Q: What surface of the target does the binder cover?

A: A patch of helices and loops on G/T mismatch-specific thymine DNA glycosylase from a protostome, possibly a single domain of the protein. The binder is a nanobody. Every structure and every effect on binding described here is computed rather than measured.

Q: The target sequence is KKKRDRFNGLTEEDVLKRTVPDLLSHNLDIIIIGSCPGLTAAYLGHHYAGPGNHFWKCLYLSGLIPEPMNASDDYKLKQYGIGFTNFVARCTKGSVEFSRREIKEGIESLTEKIQMYKPKIAVFNGKGIYEVFCNHKNFYIGKQPETFPSTNTVVYVMPSSSARCSQLPRASDKVPFFVALRKLRDHLLGCLPHLEEGEVVF

The starting nanobody is QVQLVESGGGLVQAGGSLRLSCAASGFIFNFRPMAWYRQAPGKEREWVAAISGNGDETKYADSVKGRFTISRDNAKNTVYLQMNSLKPEDTAVYYCYVRGRRKYWGQGTQVTVSA

Structure prediction before any mutation:
Amino acid sequence: KKKRDRFNGLTEEDVLKRTVPDLLSHNLDIIIIGSCPGLTAAYLGHHYAGPGNHFWKCLYLSGLIPEPMNASDDYKLKQYGIGFTNFVARCTKGSVEFSRREIKEGIESLTEKIQMYKPKIAVFNGKGIYEVFCNHKNFYIGKQPETFPSTNTVVYVMPSSSARCSQLPRASDKVPFFVALRKLRDHLLGCLPHLEEGEVVF
Amino acid sequence: QVQLVESGGGLVQAGGSLRLSCAASGFIFNFRPMAWYRQAPGKEREWVAAISGNGDETKYADSVKGRFTISRDNAKNTVYLQMNSLKPEDTAVYYCYVRGRRKYWGQGTQVTVSA
Repeated sequence: KKKRDRFNGLTEEDVLKRTVPDLLSHNLDIIIIGSCPGLTAAYLGHHYAGPGNHFWKCLYLSGLIPEPMNASDDYKLKQYGIGFTNFVARCTKGSVEFSRREIKEGIESLTEKIQMYKPKIAVFNGKGIYEVFCNHKNFYIGKQPETFPSTNTVVYVMPSSSARCSQLPRASDKVPFFVALRKLRDHLLGCLPHLEEGEVVF
Repeated sequence: QVQLVESGGGLVQAGGSLRLSCAASGFIFNFRPMAWYRQAPGKEREWVAAISGNGDETKYADSVKGRFTISRDNAKNTVYLQMNSLKPEDTAVYYCYVRGRRKYWGQGTQVTVSA
């Protein structure tokens, strides 16, 4: 209720009108798919900028990037083969249900992006967004048996990096999922030809 | 342009040691996982060892585990393979490997282990 100055004079209503631009290119190893921007991310214009989001810490601790970085560095990750998008572009305050229209448009938009850029791996950062995307709940966390529709892109699902993920409250709880993602990437690069299912499926 | 240059191969008696080096250029080295492969005459190229981009994780083929150590020096853009307790079965051309937009291999360095 207090927190009036965290947006330098802007209201939450003002910030909700902002978006975070996609950071995509060809030849990426990994595209990270978030659900939608939160208020802090939208205000700053950078992916996973929320103070409680464990994304950047886990990315470094897993070895997916070589040095500690934060959300203001998001545009630099293309050099490490990592890009960003969201399932829905609009900013939200948190726990939100997407309309049937938003879901349909999100699926269409995401599908077009993945088919265009063909990353080695499409990563759903959150069980919930993958559940909506595939319209069922019958899947394990990690590498999926099916590839992204009409592509050879491997699908990887992980729990949300947000601190609001009550099942995994600490960054350290999430690091194993990022380590498994790195192993999957290294495998697809040909450096790690033997990768057991138990290393990338949970 | 990605370039990988192996060195350090040679002839050694069984039980001996060699250290292979791979000098790398043309890509962001400290991010990329690297690997060693080898190929004996008449056989398919086989994976030997891998190292993560930051060097914190290594993996080995069962046939070399405990005898070979992969390492990297990110300041020198170099990957190493320390080969101890060498056996005649280790005789092969050894190749450094990285994946960029495509697979890149060095020219290879010959290791010959005599009985």

With each chain numbered sequentially, not by an antibody scheme, how do they meet?

A: The binder's CDR1 loop lies against target P66, Q79 and Y80, and continues past R185 and D186 to L189 and C191. Binder Y37, W47 and Y97 hydrogen-bond to the target backbone from L189 to C191. CDR2 and CDR3 contribute charged side chains.

Q: With K to S at position 59, is the binder predicted to hold the target more firmly?

A: No, far less firmly. Binder K59, in CDR2, rests on target L192 and forms a salt bridge with E199. With serine, no reliable bound arrangement emerges. Serine has neither lysine's reach nor its charge, and either loss could matter.

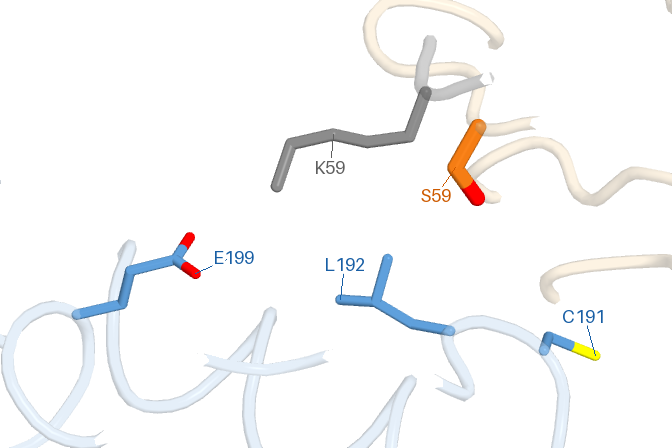
K to S at position 59 near target C191, L192 and E199, with the old side chain gray, the new one orange and target residues blue. Only one of the repeated predictions is pictured each time, with dashes for its possible hydrogen bonds; the discussion ignores those that don't recur across predictions.

Q: How does A to F at position 35 alter predicted recognition of the target?

A: Recognition worsens sharply. Binder A35, in CDR1, sits against target C191, and the phenylalanine variant cannot be placed with confidence. Binder P33, A50 and Y97 also gather around that cysteine, so there is probably room for a methyl group but not a ring.

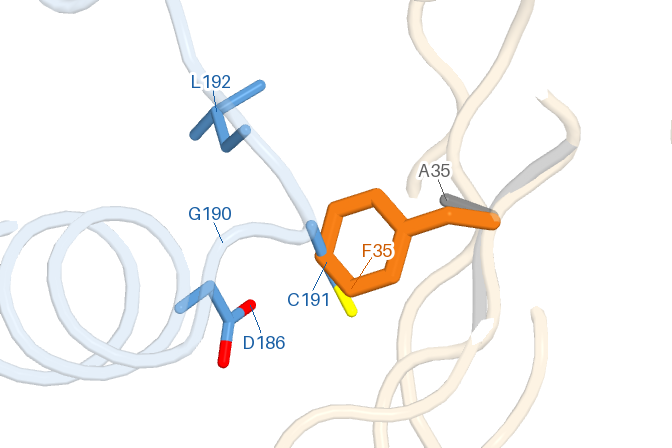
A to F at position 35, laid onto the earlier design's pose, with target D186, G190, C191 and L192.

Q: True or false: with E to Q at position 57, the predicted binding falls short of the running best.

A: True, by a wide margin. Binder E57, in CDR2, makes a salt bridge with target R182, and with glutamine the complex becomes uncertain. Glutamine is nearly the same shape but neutral, which suggests that the negative charge is what counts.

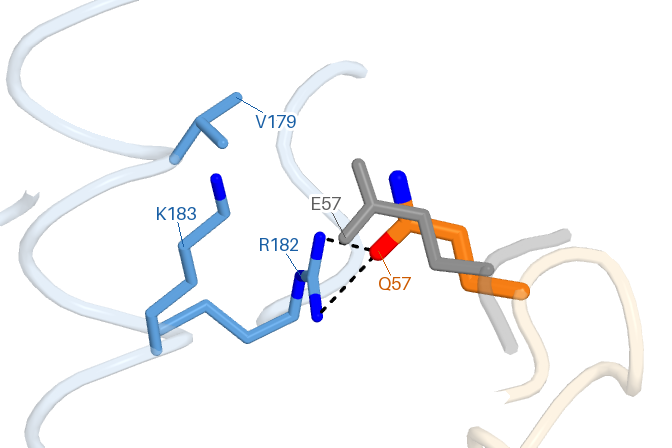
E to Q at position 57, with target V179, R182 and K183.

Q: Is the modelled complex favoured or disfavoured by R to M at position 101?

A: Strongly disfavoured. Binder R101, in CDR3, leans on N27 in a target loop, while the methionine variant finds no dependable position. A polar group may suit that asparagine better than a hydrophobic one, though so modest a contact hardly explains the size of the drop.

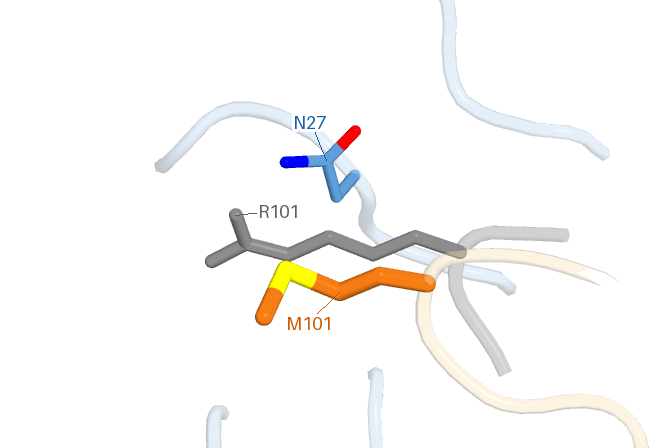
R to M at position 101, with target N27.

Q: What is the predicted verdict on P to T at position 33: help, hindrance or neither?

A: A major hindrance. Binder P33, in CDR1, nestles against target D186, L189 and C191. Threonine leaves the binding mode unresolved. Proline offers a compact nonpolar ring and restricts the backbone, so the substitution may cost both fit and loop shape. The starting design remains the running best.

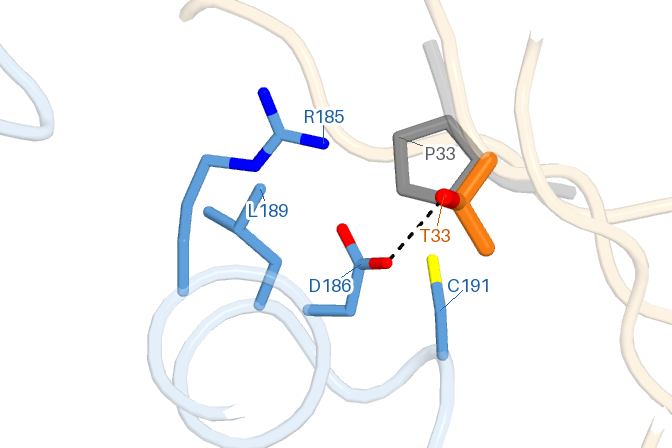
P to T at position 33, with target R185, D186, L189 and C191.

Q: How does predicted binding shift, if at all, with F to R at position 31?

A: It shifts downward. Binder F31, in CDR1, lies against target Y80 and R185. Arginine keeps Y80 and touches P66, but loses R185. A long, positive side chain plausibly fits poorly beside ring-shaped residues and another arginine.

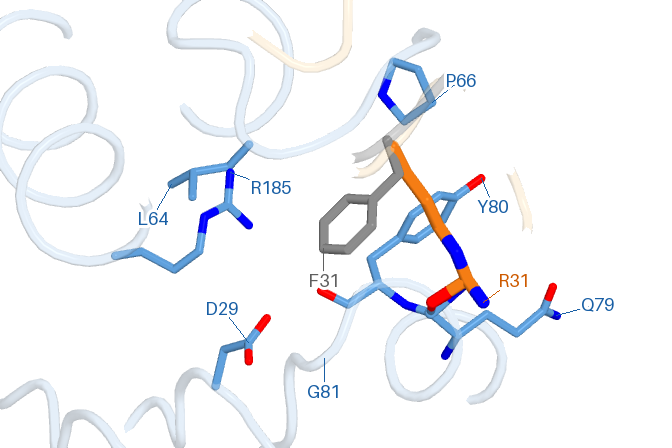
F to R at position 31, with target residues including P66, Y80 and R185.

Q: Would V in place of F at position 31 give a firmer predicted hold?

A: Yes, much firmer. Where phenylalanine meets target Y80 and R185, valine contacts I65, P66 and Y80, and the binder backbone there hydrogen-bonds to R185. A small hydrophobic side chain seems to let the loop settle closer than either phenylalanine or arginine allows. The gain comes despite binder R32 now lying near the similarly charged R185. This candidate becomes the running best.

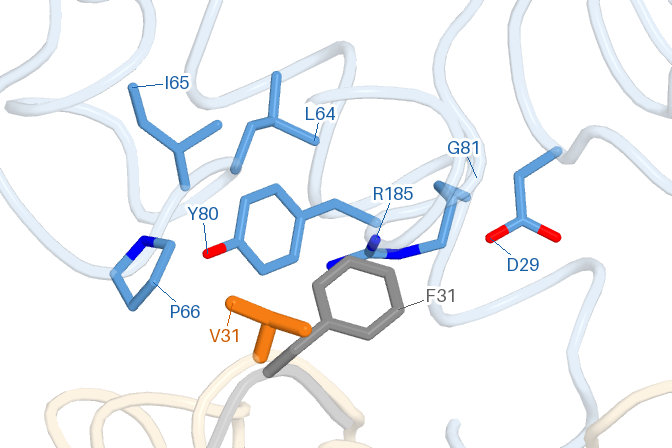
F to V at position 31, with target residues including I65, P66, Y80 and R185.

Q: What does S to T at position 52 do to modelled recognition?

A: It becomes much worse. Binder S52, in CDR2, only grazes target R182 and D186, and threonine does the same. Elsewhere, binder R101 regains its contact with N27, which the running best lacks. These contacts do not account for the loss, and the substitution is dropped.

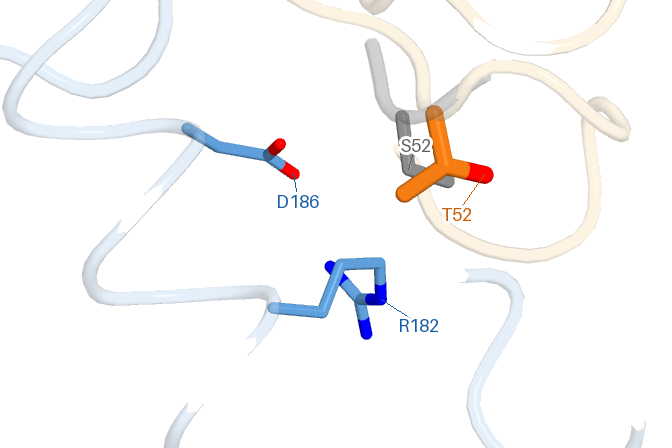
S to T at position 52, with target R182 and D186.

Q: True or false: R to N at position 99 is expected to bind less well than the running best.

A: False; it is predicted to bind better. Binder R99, in CDR3, touches target L189 but puts a positive charge near K120. Asparagine keeps the L189 contact, removes that pairing of like charges and hydrogen-bonds to the L189 backbone. Either the relief or the new bond could explain the gain. N99 joins V31 in the running best.

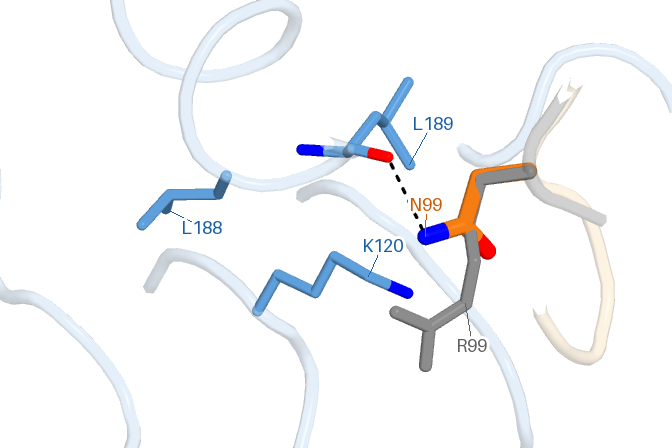
R to N at position 99, with target K120, L188 and L189.

Q: Does K to I at position 59 favour or disfavour the computed complex?

A: It heavily disfavours it. In the running best, binder K59 rests on target L192 and no longer shows the salt bridge with E199. Isoleucine also touches L192, but binder W47 loses its hydrogen bond to the C191 backbone. Hydrophobic contact alone appears to be a poor replacement for lysine.

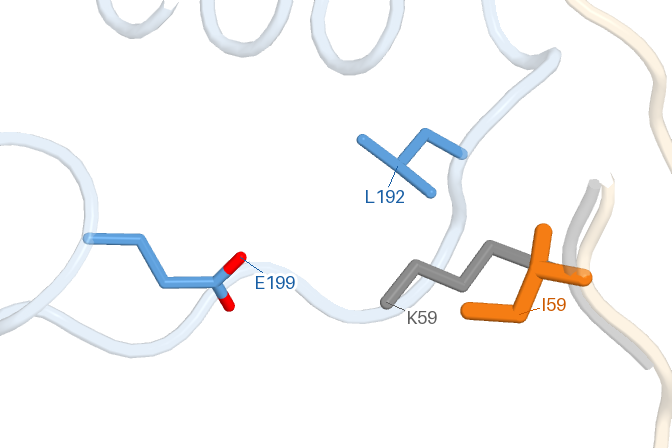
K to I at position 59, with target L192 and E199.

Q: Is P to H at position 33 predicted to help, hinder or do neither?

A: It hinders severely. Proline's fit against target D186, L189 and C191 gives way to no trustworthy arrangement. Histidine is larger and more polar and, like threonine, cannot restrain the backbone as proline does.

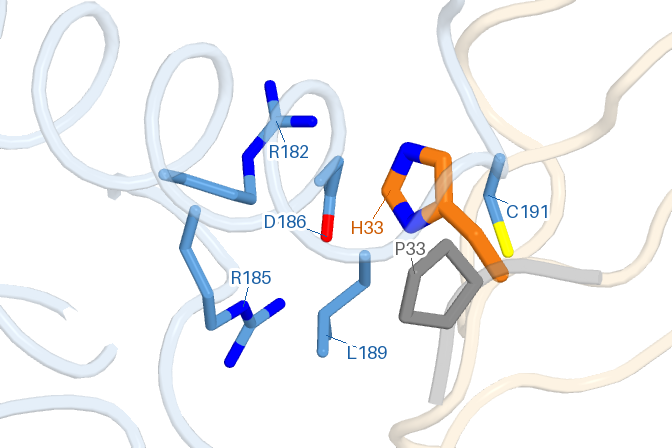
P to H at position 33, with target R182, R185, D186, L189 and C191.

Q: Does expected binding move with M to V at position 34?

A: It stays about the same. Binder M34, in CDR1, merely brushes target C191, as does valine. This side chain usually points into the nanobody's core, which would explain the indifference. The running best keeps methionine.

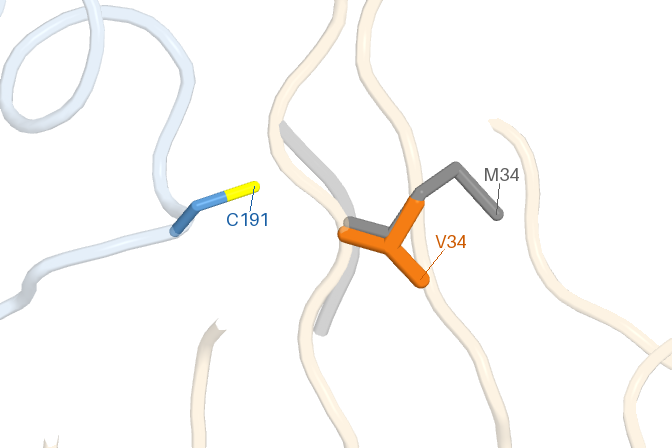
M to V at position 34, with target C191.

Q: Is the modelled grip any tighter with R replacing P at position 33?

A: No, it is far weaker. Again the contacts with target D186, L189 and C191 give way to an uncertain complex. Arginine could in principle pair with D186, but nothing indicates that it does. Threonine, histidine and arginine differ widely, so their shared outcome points to proline's own shape and rigidity.

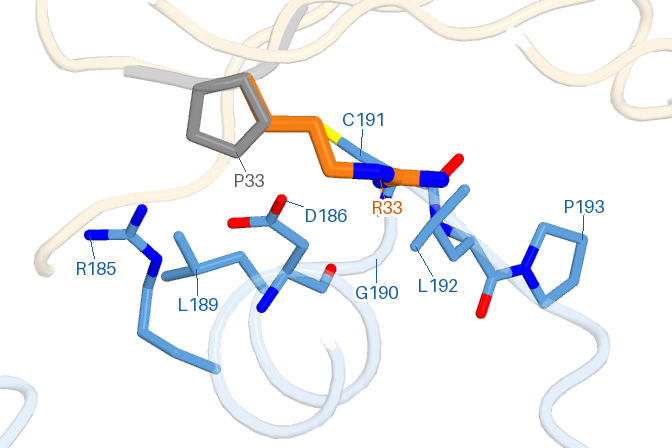
P to R at position 33, laid onto the earlier design's pose, with target residues including D186, L189 and C191.

Q: How does K to L at position 59 affect predicted recognition?

A: Recognition deteriorates greatly. Leucine touches target L192 just as lysine does, so the contacts offer no explanation. Serine, isoleucine and leucine all lack lysine's length and positive charge. Attraction to E199 may therefore matter even without a steady salt bridge.

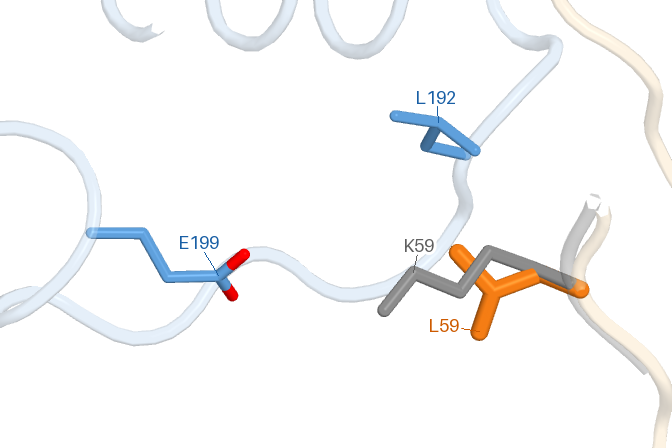
K to L at position 59, with target L192 and E199.

Q: True or false: G to D at position 100 leaves predicted binding below the running best.

A: False; the prediction improves. Binder G100, in CDR3, scarcely reaches target K120, and aspartate makes no consistent contact with the target, so direct contacts do not explain the gain. Aspartate might steady the loop or offset nearby positive charge. It is carried forward.

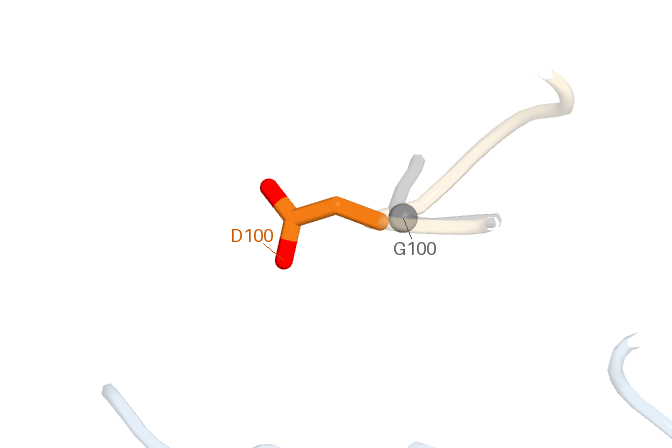
G to D at position 100, with no target residue close enough to be drawn.

Q: Which design is best overall?

A: The one combining F to V at position 31, R to N at position 99 and G to D at position 100. It is predicted to bind far better than the start, with a confidently modelled interface. Its sequence is QVQLVESGGGLVQAGGSLRLSCAASGFIFNVRPMAWYRQAPGKEREWVAAISGNGDETKYADSVKGRFTISRDNAKNTVYLQMNSLKPEDTAVYYCYVNDRRKYWGQGTQVTVSA

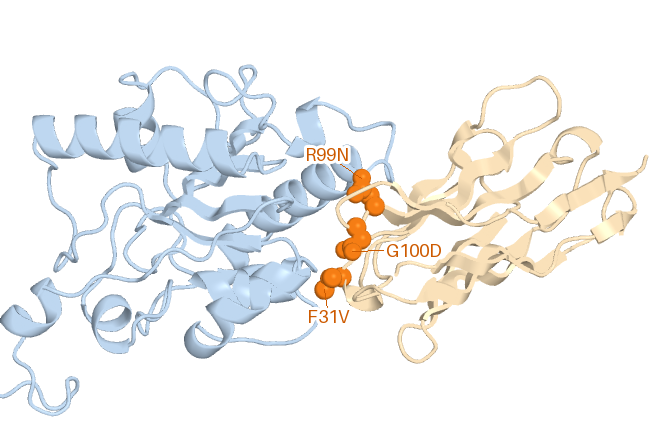
The whole final complex, with the target pale blue, the binder pale orange and the side chains that differ from the start as orange spheres.

Q: What does this target want from a binder?

A: The predictions favour a close fit around target L189 to C191. That means proline at binder position 33, a small residue at 35, and backbone hydrogen bonds from Y37, W47, Y97 and a neutral, polar N99. Position 31 does best with compact, hydrophobic valine against target I65, P66 and Y80. In the final model, binder I28 covers Q79 and Y80, and R32 forms a salt bridge with D29, though neither position is varied.

They also favour a negative E57 opposite target R182 and lysine at 59 beside L192. Binder S52, D100 and R101 are preferred for less clear reasons. They argue against bulk at 31 or 35, replacing P33, neutralising 57, 59 or 101, and placing a positive charge at 99 beside target K120.